Student: A glutamate sits among leucines and a phenylalanine on a helix of the target, putative cysteine-rich repeat secretory protein 14 (CRRSP14) from Arabidopsis thaliana. What does such a surface ask of a nanobody?

The target sequence: LNMNNPYLYHKCSANQGEYKLGSLYKKSLDSGIQQLSKDNEVFRGGFVYMDHTDPNGTLRVYITFQCRGDIYGSHCRSCFATARAELFKRCPRDKAAIIWYDQCFLEFSSISTGGKINYDDNICIDTARARPNAKTHTGDDSVLEFLRLFENLTNIAVTKRNNFVKDVEKPALYAAGEKRFGNKKIYVMVQCTHDLTPRACVECVNHNVRQFQDCYEDKPVGLKKGARVLGRSCNFRFERYPFVNAKTSPNYLKF

The starting nanobody: QVQLQESGGGLVQAGGSLRLSCTTSGFTFSYYAFSWFRQAPGEEREFVGAISYGGENTDYADSVKGRFTISRDNAKNTFYLQMNSLKTEDTAVYYCAADRSFYMWYESSRYDYWGQGTQVTVSS

A model of the two together, with the target as the first chain:
Amino acid sequence: LNMNNPYLYHKCSANQGEYKLGSLYKKSLDSGIQQLSKDNEVFRGGFVYMDHTDPNGTLRVYITFQCRGDIYGSHCRSCFATARAELFKRCPRDKAAIIWYDQCFLEFSSISTGGKINYDDNICIDTARARPNAKTHTGDDSVLEFLRLFENLTNIAVTKRNNFVKDVEKPALYAAGEKRFGNKKIYVMVQCTHDLTPRACVECVNHNVRQFQDCYEDKPVGLKKGARVLGRSCNFRFERYPFVNAKTSPNYLKF
Amino acid sequence: QVQLQESGGGLVQAGGSLRLSCTTSGFTFSYYAFSWFRQAPGEEREFVGAISYGGENTDYADSVKGRFTISRDNAKNTFYLQMNSLKTEDTAVYYCAADRSFYMWYESSRYDYWGQGTQVTVSS
Repeated sequence: LNMNNPYLYHKCSANQGEYKLGSLYKKSLDSGIQQLSKDNEVFRGGFVYMDHTDPNGTLRVYITFQCRGDIYGSHCRSCFATARAELFKRCPRDKAAIIWYDQCFLEFSSISTGGKINYDDNICIDTARARPNAKTHTGDDSVLEFLRLFENLTNIAVTKRNNFVKDVEKPALYAAGEKRFGNKKIYVMVQCTHDLTPRACVECVNHNVRQFQDCYEDKPVGLKKGARVLGRSCNFRFERYPFVNAKTSPNYLKF
Repeated sequence: QVQLQESGGGLVQAGGSLRLSCTTSGFTFSYYAFSWFRQAPGEEREFVGAISYGGENTDYADSVKGRFTISRDNAKNTFYLQMNSLKTEDTAVYYCAADRSFYMWYESSRYDYWGQGTQVTVSS
């Protein structure tokens, strides 16, 4: 399995304004990012939401980082390092910005975002690996079977703990699996940011699945051979090939 | 054209039981998730419970968990709310709601279709 970590997308959020180089905001942001970079527990668990302030308590910066649910330790740290460097290169003065990589995302903001679903900026991405004019639009991958697979994975994500991370009772808010459809397999993943409640995660995933149908409205019944929807609070992906490490995916489901 | 109709409401003594039905028409029942909401006078509409599109998953508000059960019958285009061990605080207008979702929604604003409601009154 090739575990490449390609860049996917970024957004510099103009609506929160800009900071000046050398400003207290920039110093606080750099300090928070540096503190995050030294925290091994973040990379062991794969998630953090940080409310960081300057020494005088006058400015707050909010930082969110999450690795894909099968990525831990040095691989998660490597993704953070890449995301950190590229985010500041691409959004050098914005008070809020986000960058997505295949294996993680990094976000900062001047406004508190913890525990709340953000429905803005959902991005639909097709895979080019599907053959054109394949018969799988309606026949091989029925909409009902596809939806049942996502129902099963969503239930696992919001009910089962991460069995690779000790002493965390909260559900993983991540699930991945595979299912045979005829002569082919489909590989699927869902993930929510770990600061959401289980019910908020359900709301977010439902929204993203509806967004997926809207992205491909000229073929609303048929399914692409692979696709993903990136969201600020949750994402999902399906492919005709493996794309997560099953051995490190908590509660991995084979149907 | 889409219609949801609740039935089965009424007056019942505390500790009693009641079964609500929501009969649907105008859409393909098996493609929808369903939920029950309730609203007491002067209060906002509150989530009671939901059943997923596939019918295998249910969830309930903490205040009714263990006492209420939701089920669906695709052959009859109907879904149900069985209410046991009723309390006076369960008094409300009960609404059924539907949406094209593969799982369920907890927020009332997500549901496109609503019934007109049925009154449930629990006396002490």

Tutor: We can compare mutants with the working design, meaning the best so far. Every structure and outcome here is a computed view of the interface, not a laboratory measurement. Numbering runs sequentially along each chain, without an antibody scheme.

Student: Would the nanobody bind better or worse after F102H and M104N, both in CDR3?

Tutor: Worse, by prediction. Two hydrophobic side chains become polar, but neither this mutant nor the start has a reliable placement on the target, so contacts cannot explain the result.

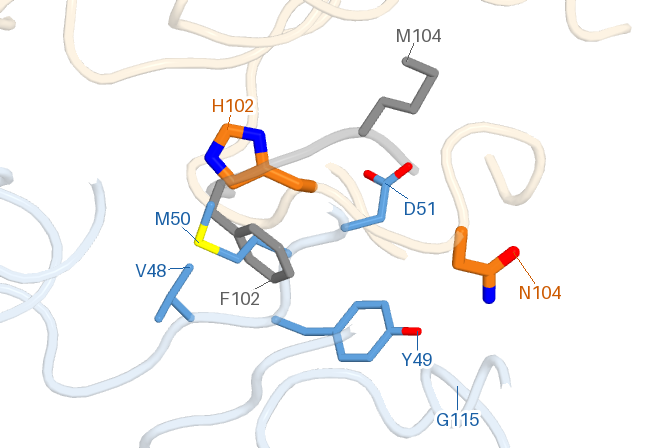
F102H and M104N near target Val48, Tyr49, Met50 and Asp51, with the old binder laid onto the new pose, old side chains gray, new ones orange and target residues blue. Only one of the repeated predictions is pictured each time, with dashes for its possible hydrogen bonds; a bond that most other predictions lack is treated as absent in the text.

Student: Does F102Y with W105Q, also in CDR3, strengthen binding?

Tutor: No, predicted binding gets weaker. One ring gains a hydroxyl while another gives way to an amide. The pose remains uncertain, and this pair alone cannot tell us which substitution is responsible.

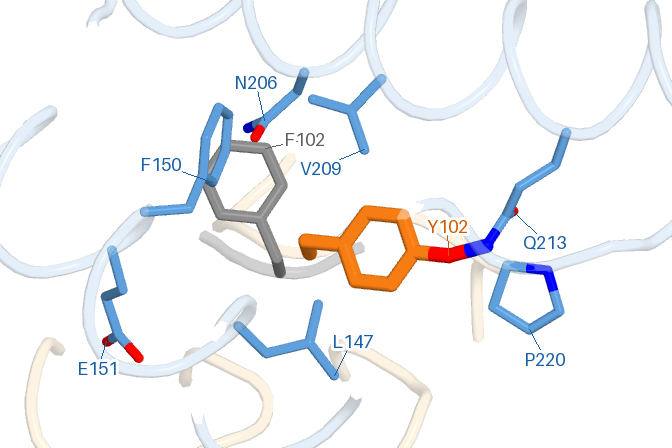
F102Y, with target residues including Leu147, Phe150, Glu151 and Asn206.

Student: Would Y53Q in CDR2, together with M104E, make the binder better?

Tutor: Probably not; it looks worse. Losing hydrophobic surface may be the cost, though there is no trustworthy pose to check that against. The start remains the working design.

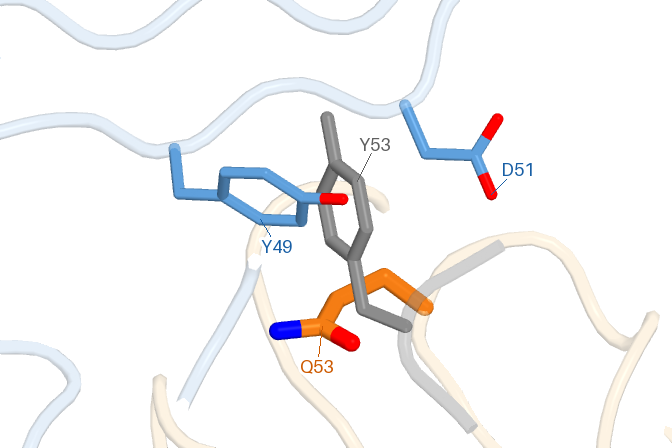
Y53Q near target Tyr49 and Asp51, with the old binder laid onto the new pose.

Student: True or false: Y53W with M104F would favor binding.

Tutor: True, and the predicted gain is large. The binder now takes a definite position, with its Trp53 against target Leu144, Leu147 and Arg148, and its Phe104 making a backbone hydrogen bond to target Asn206. A broad indole plausibly suits the leucines and the arginine's hydrocarbon stem, but the credit belongs to the pair. Both enter the working design.

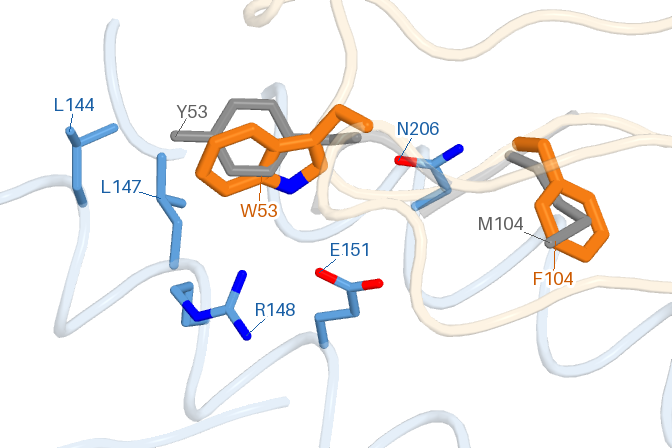
Y53W and M104F, with target Leu144, Leu147, Arg148, Glu151 and Asn206.

Student: Would binding be better or worse after W53K?

Tutor: Far worse, the prediction says. The indole that covers target Leu144, Leu147 and Arg148 is gone, and the placement becomes uncertain. Lysine probably covers leucines poorly, and its positive charge may be unwelcome beside the arginine. Trp53 stays.

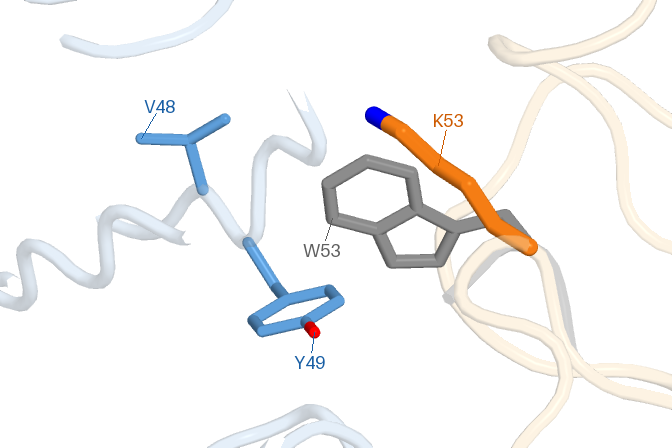
W53K near target Val48 and Tyr49, with the old binder laid onto the new pose.

Student: Does W53Y combined with F104D strengthen binding?

Tutor: No, modelled binding is much weaker, with no dependable pose. Tyrosine offers the target's leucines a smaller ring, while aspartate puts a charge at the position that bonds to target Asn206. Either could be costly.

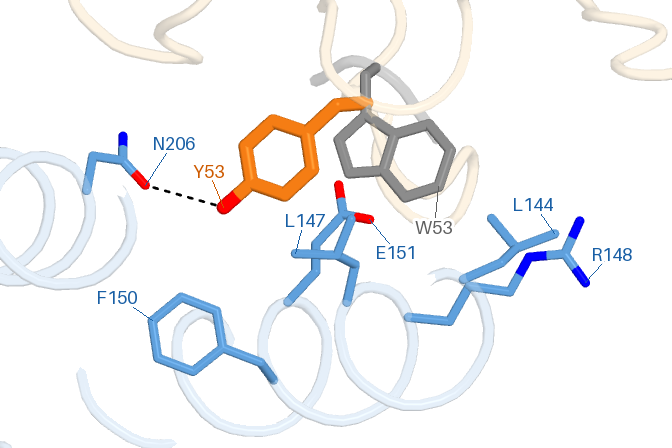
W53Y, with target Leu144, Leu147, Arg148, Phe150, Glu151 and Asn206.

Student: Would W53Y make the binder better if paired with Y106H in CDR3?

Tutor: Probably not; it looks far worse. In the working design, Tyr106 lies against target Arg199, Val202 and Glu203, with a backbone hydrogen bond to that glutamate. The mutant cannot be placed reliably. Shrinking both aromatics may remove too much packing, but their effects are not separable here.

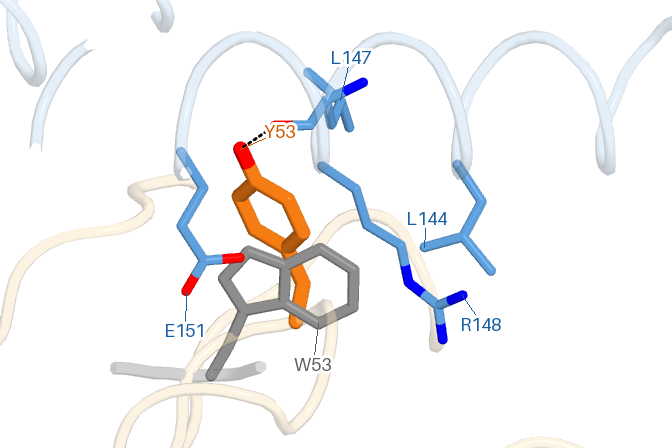
W53Y, with target Leu144, Leu147, Arg148 and Glu151.

Student: True or false: relative to the working design, G54S in CDR2 would favor binding.

Tutor: True, by a wide predicted margin. The binder's Gly54 only grazes target Glu151, the glutamate you began with, whereas Ser54 hydrogen-bonds to it. A small hydroxyl seems well suited to reaching that carboxylate without crowding it. Ser54 is carried forward.

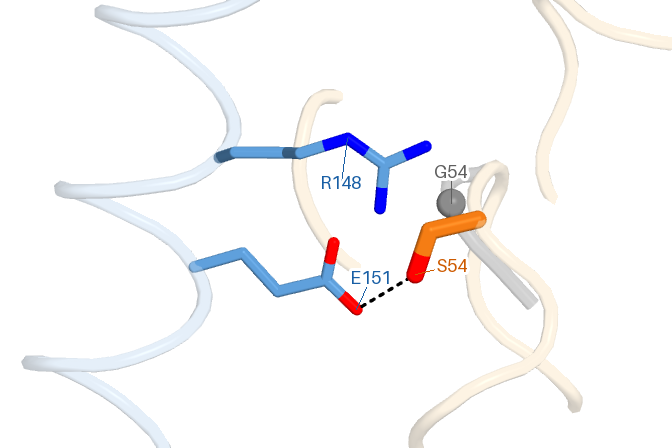
G54S, with target Arg148 and Glu151.

Student: Would the nanobody bind better or worse after W105Q alone?

Tutor: Much worse, as computed. Its Trp105 rests on target Glu203, Asn206 and His207, and glutamine keeps only Asn206. Elsewhere, binder Trp53 leaves target Leu144, and binder Asn57 and Arg100 lose hydrogen bonds to target Asn155 and Arg210, respectively. Binder Glu56 also comes close to the like charge of target Glu151.

There are gains, a salt bridge from binder Asp112 to target Arg210 and contact between binder Arg110 and target Tyr119, but they apparently fall short. The indole may help seat the whole interface.

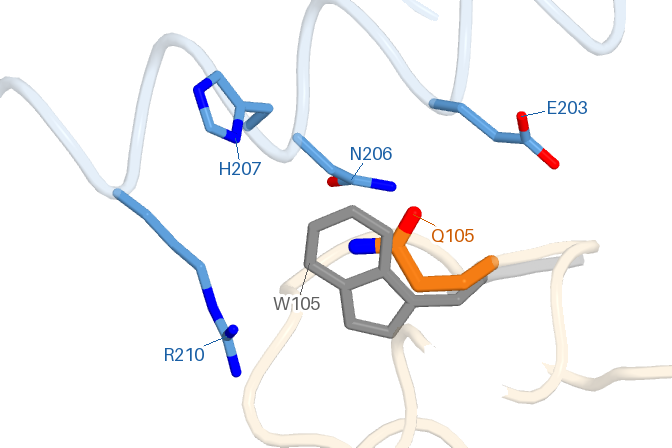
W105Q, with target Glu203, Asn206, His207 and Arg210.

Student: Does F102Y on its own strengthen binding?

Tutor: Yes, predicted binding strengthens slightly. The binder's Phe102 nestles among target Phe150, Glu151, Thr154, Val205, Asn206 and Val209. Tyrosine keeps most of that, trades Val205 for Leu147, and adds a hydrogen bond to Thr154, which may explain the small gain. Tyr102 joins the working design. This suggests W105Q is the liability in their earlier pairing, although the background differs.

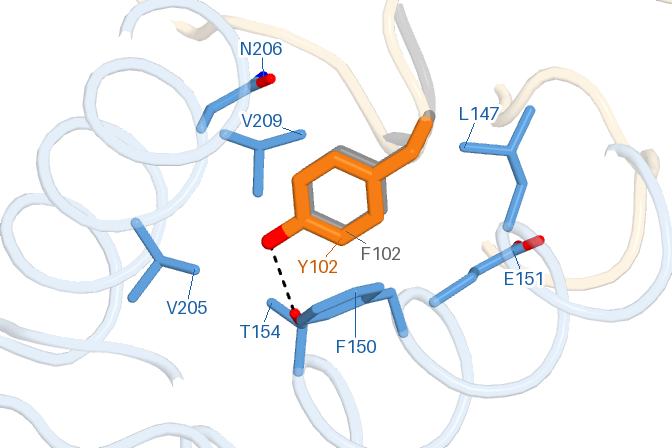
F102Y, with target Leu147, Phe150, Glu151, Thr154, Val205, Asn206 and Val209.

Student: Would N57E in CDR2 make the binder better?

Tutor: Probably not; it looks much worse. The binder's Asn57 hydrogen-bonds to target Glu151 and touches target Asn155, and with glutamate there is no convincing pose. The likely trouble is that a neutral donor becomes a negative charge facing another carboxylate.

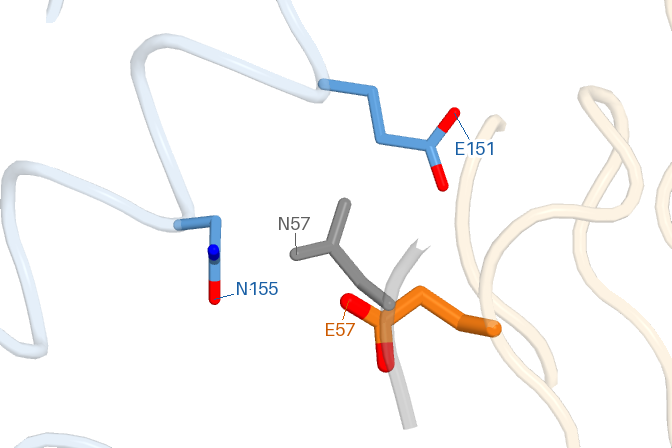
N57E, with target Glu151 and Asn155.

Student: True or false: D59I, further along CDR2, would favor binding.

Tutor: False; it is predicted to disfavor binding strongly. The binder's Asp59 forms a salt bridge with target Arg199. Isoleucine cannot pair with that charge, which may be why the placement becomes unreliable.

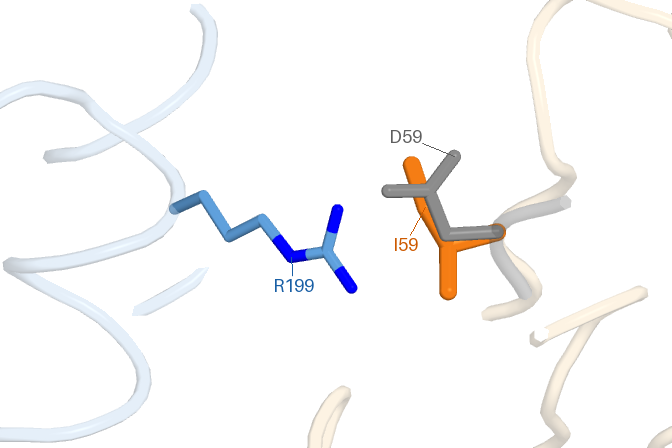
D59I, with target Arg199.

Student: Would binding be better or worse after W105T?

Tutor: Worse, in the prediction. Threonine hydrogen-bonds to target Glu203 but gives up the indole's packing there and on Asn206 and His207. Binder Ser101, Glu107 and Arg110 lose hydrogen bonds to target Asn206, Glu203 and His207, respectively, and that arginine nears the like charge of target Arg210. As with glutamine, a smaller polar side chain seems a poor replacement for the broad ring.

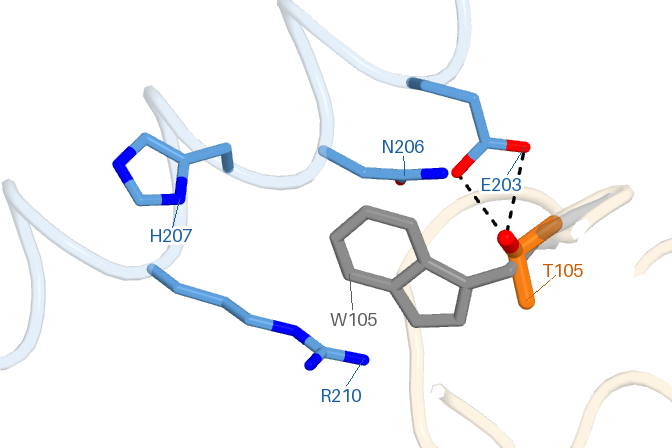
W105T, with target Glu203, Asn206, His207 and Arg210.

Student: Does S54R in CDR2, with R110M in CDR3, strengthen binding?

Tutor: No, expected binding is far weaker, and the pose is unresolved. In the working design, Ser54 bonds to target Glu151, while the binder's Arg110 forms a salt bridge with target Glu203 and hydrogen bonds with target Tyr119 and His207. Arginine may be too bulky at 54, and methionine lacks the charge and donors used at 110, but neither substitution is isolated.

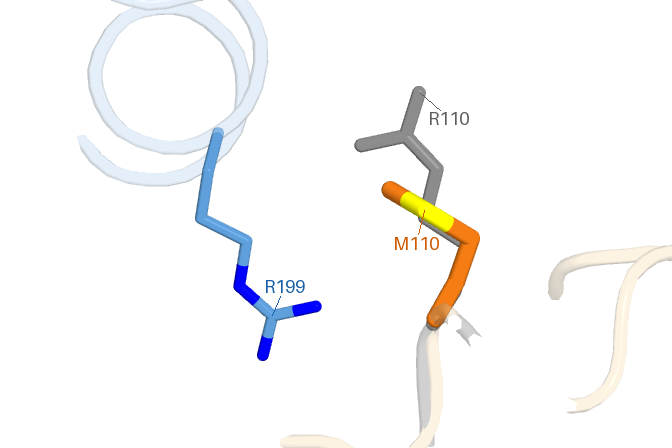
R110M, with target Arg199 and the old binder laid onto the new pose.

Student: Which design comes out best overall?

Tutor: The one carrying Y53W, G54S, F102Y and M104F. It is predicted to be far better than the start, and its interface is modelled with confidence.

Its sequence: QVQLQESGGGLVQAGGSLRLSCTTSGFTFSYYAFSWFRQAPGEEREFVGAISWSGENTDYADSVKGRFTISRDNAKNTFYLQMNSLKTEDTAVYYCAADRSYYFWYESSRYDYWGQGTQVTVSS

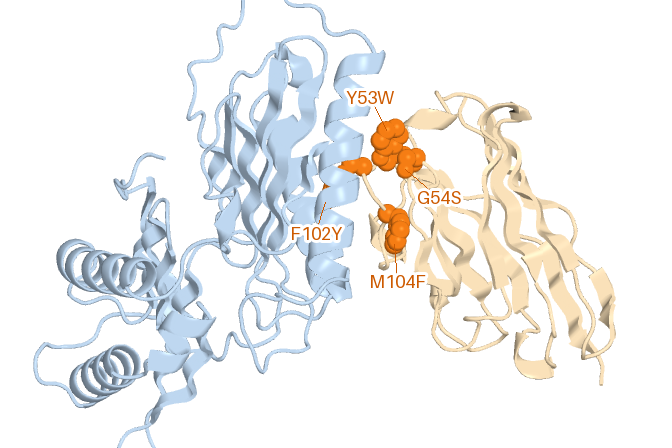
The whole final complex, with the target pale blue, the binder pale orange and the side chains that differ from the start as orange spheres.

Student: So what does this target want from a binder?

Tutor: The predictions favor broad aromatics against its helices: tryptophan at binder position 53 over target Leu144 and Leu147, tryptophan at 105 across target Glu203, Asn206 and His207, and tyrosine, narrowly over phenylalanine, at 102. The binder's Phe104 and Tyr106 belong to the favored arrangement too, though neither is varied alone.

Around target Glu151, they favor compact, neutral hydrogen-bond donors, the binder's Ser54 and Asn57. They also favor opposite charges, with binder Asp59 facing target Arg199 and, less certainly, binder Arg110 facing target Glu203.

By the same predictions, avoid lysine at binder position 53, smaller polar residues at 105, a negative charge at 57, and a hydrophobic replacement for the aspartate at 59.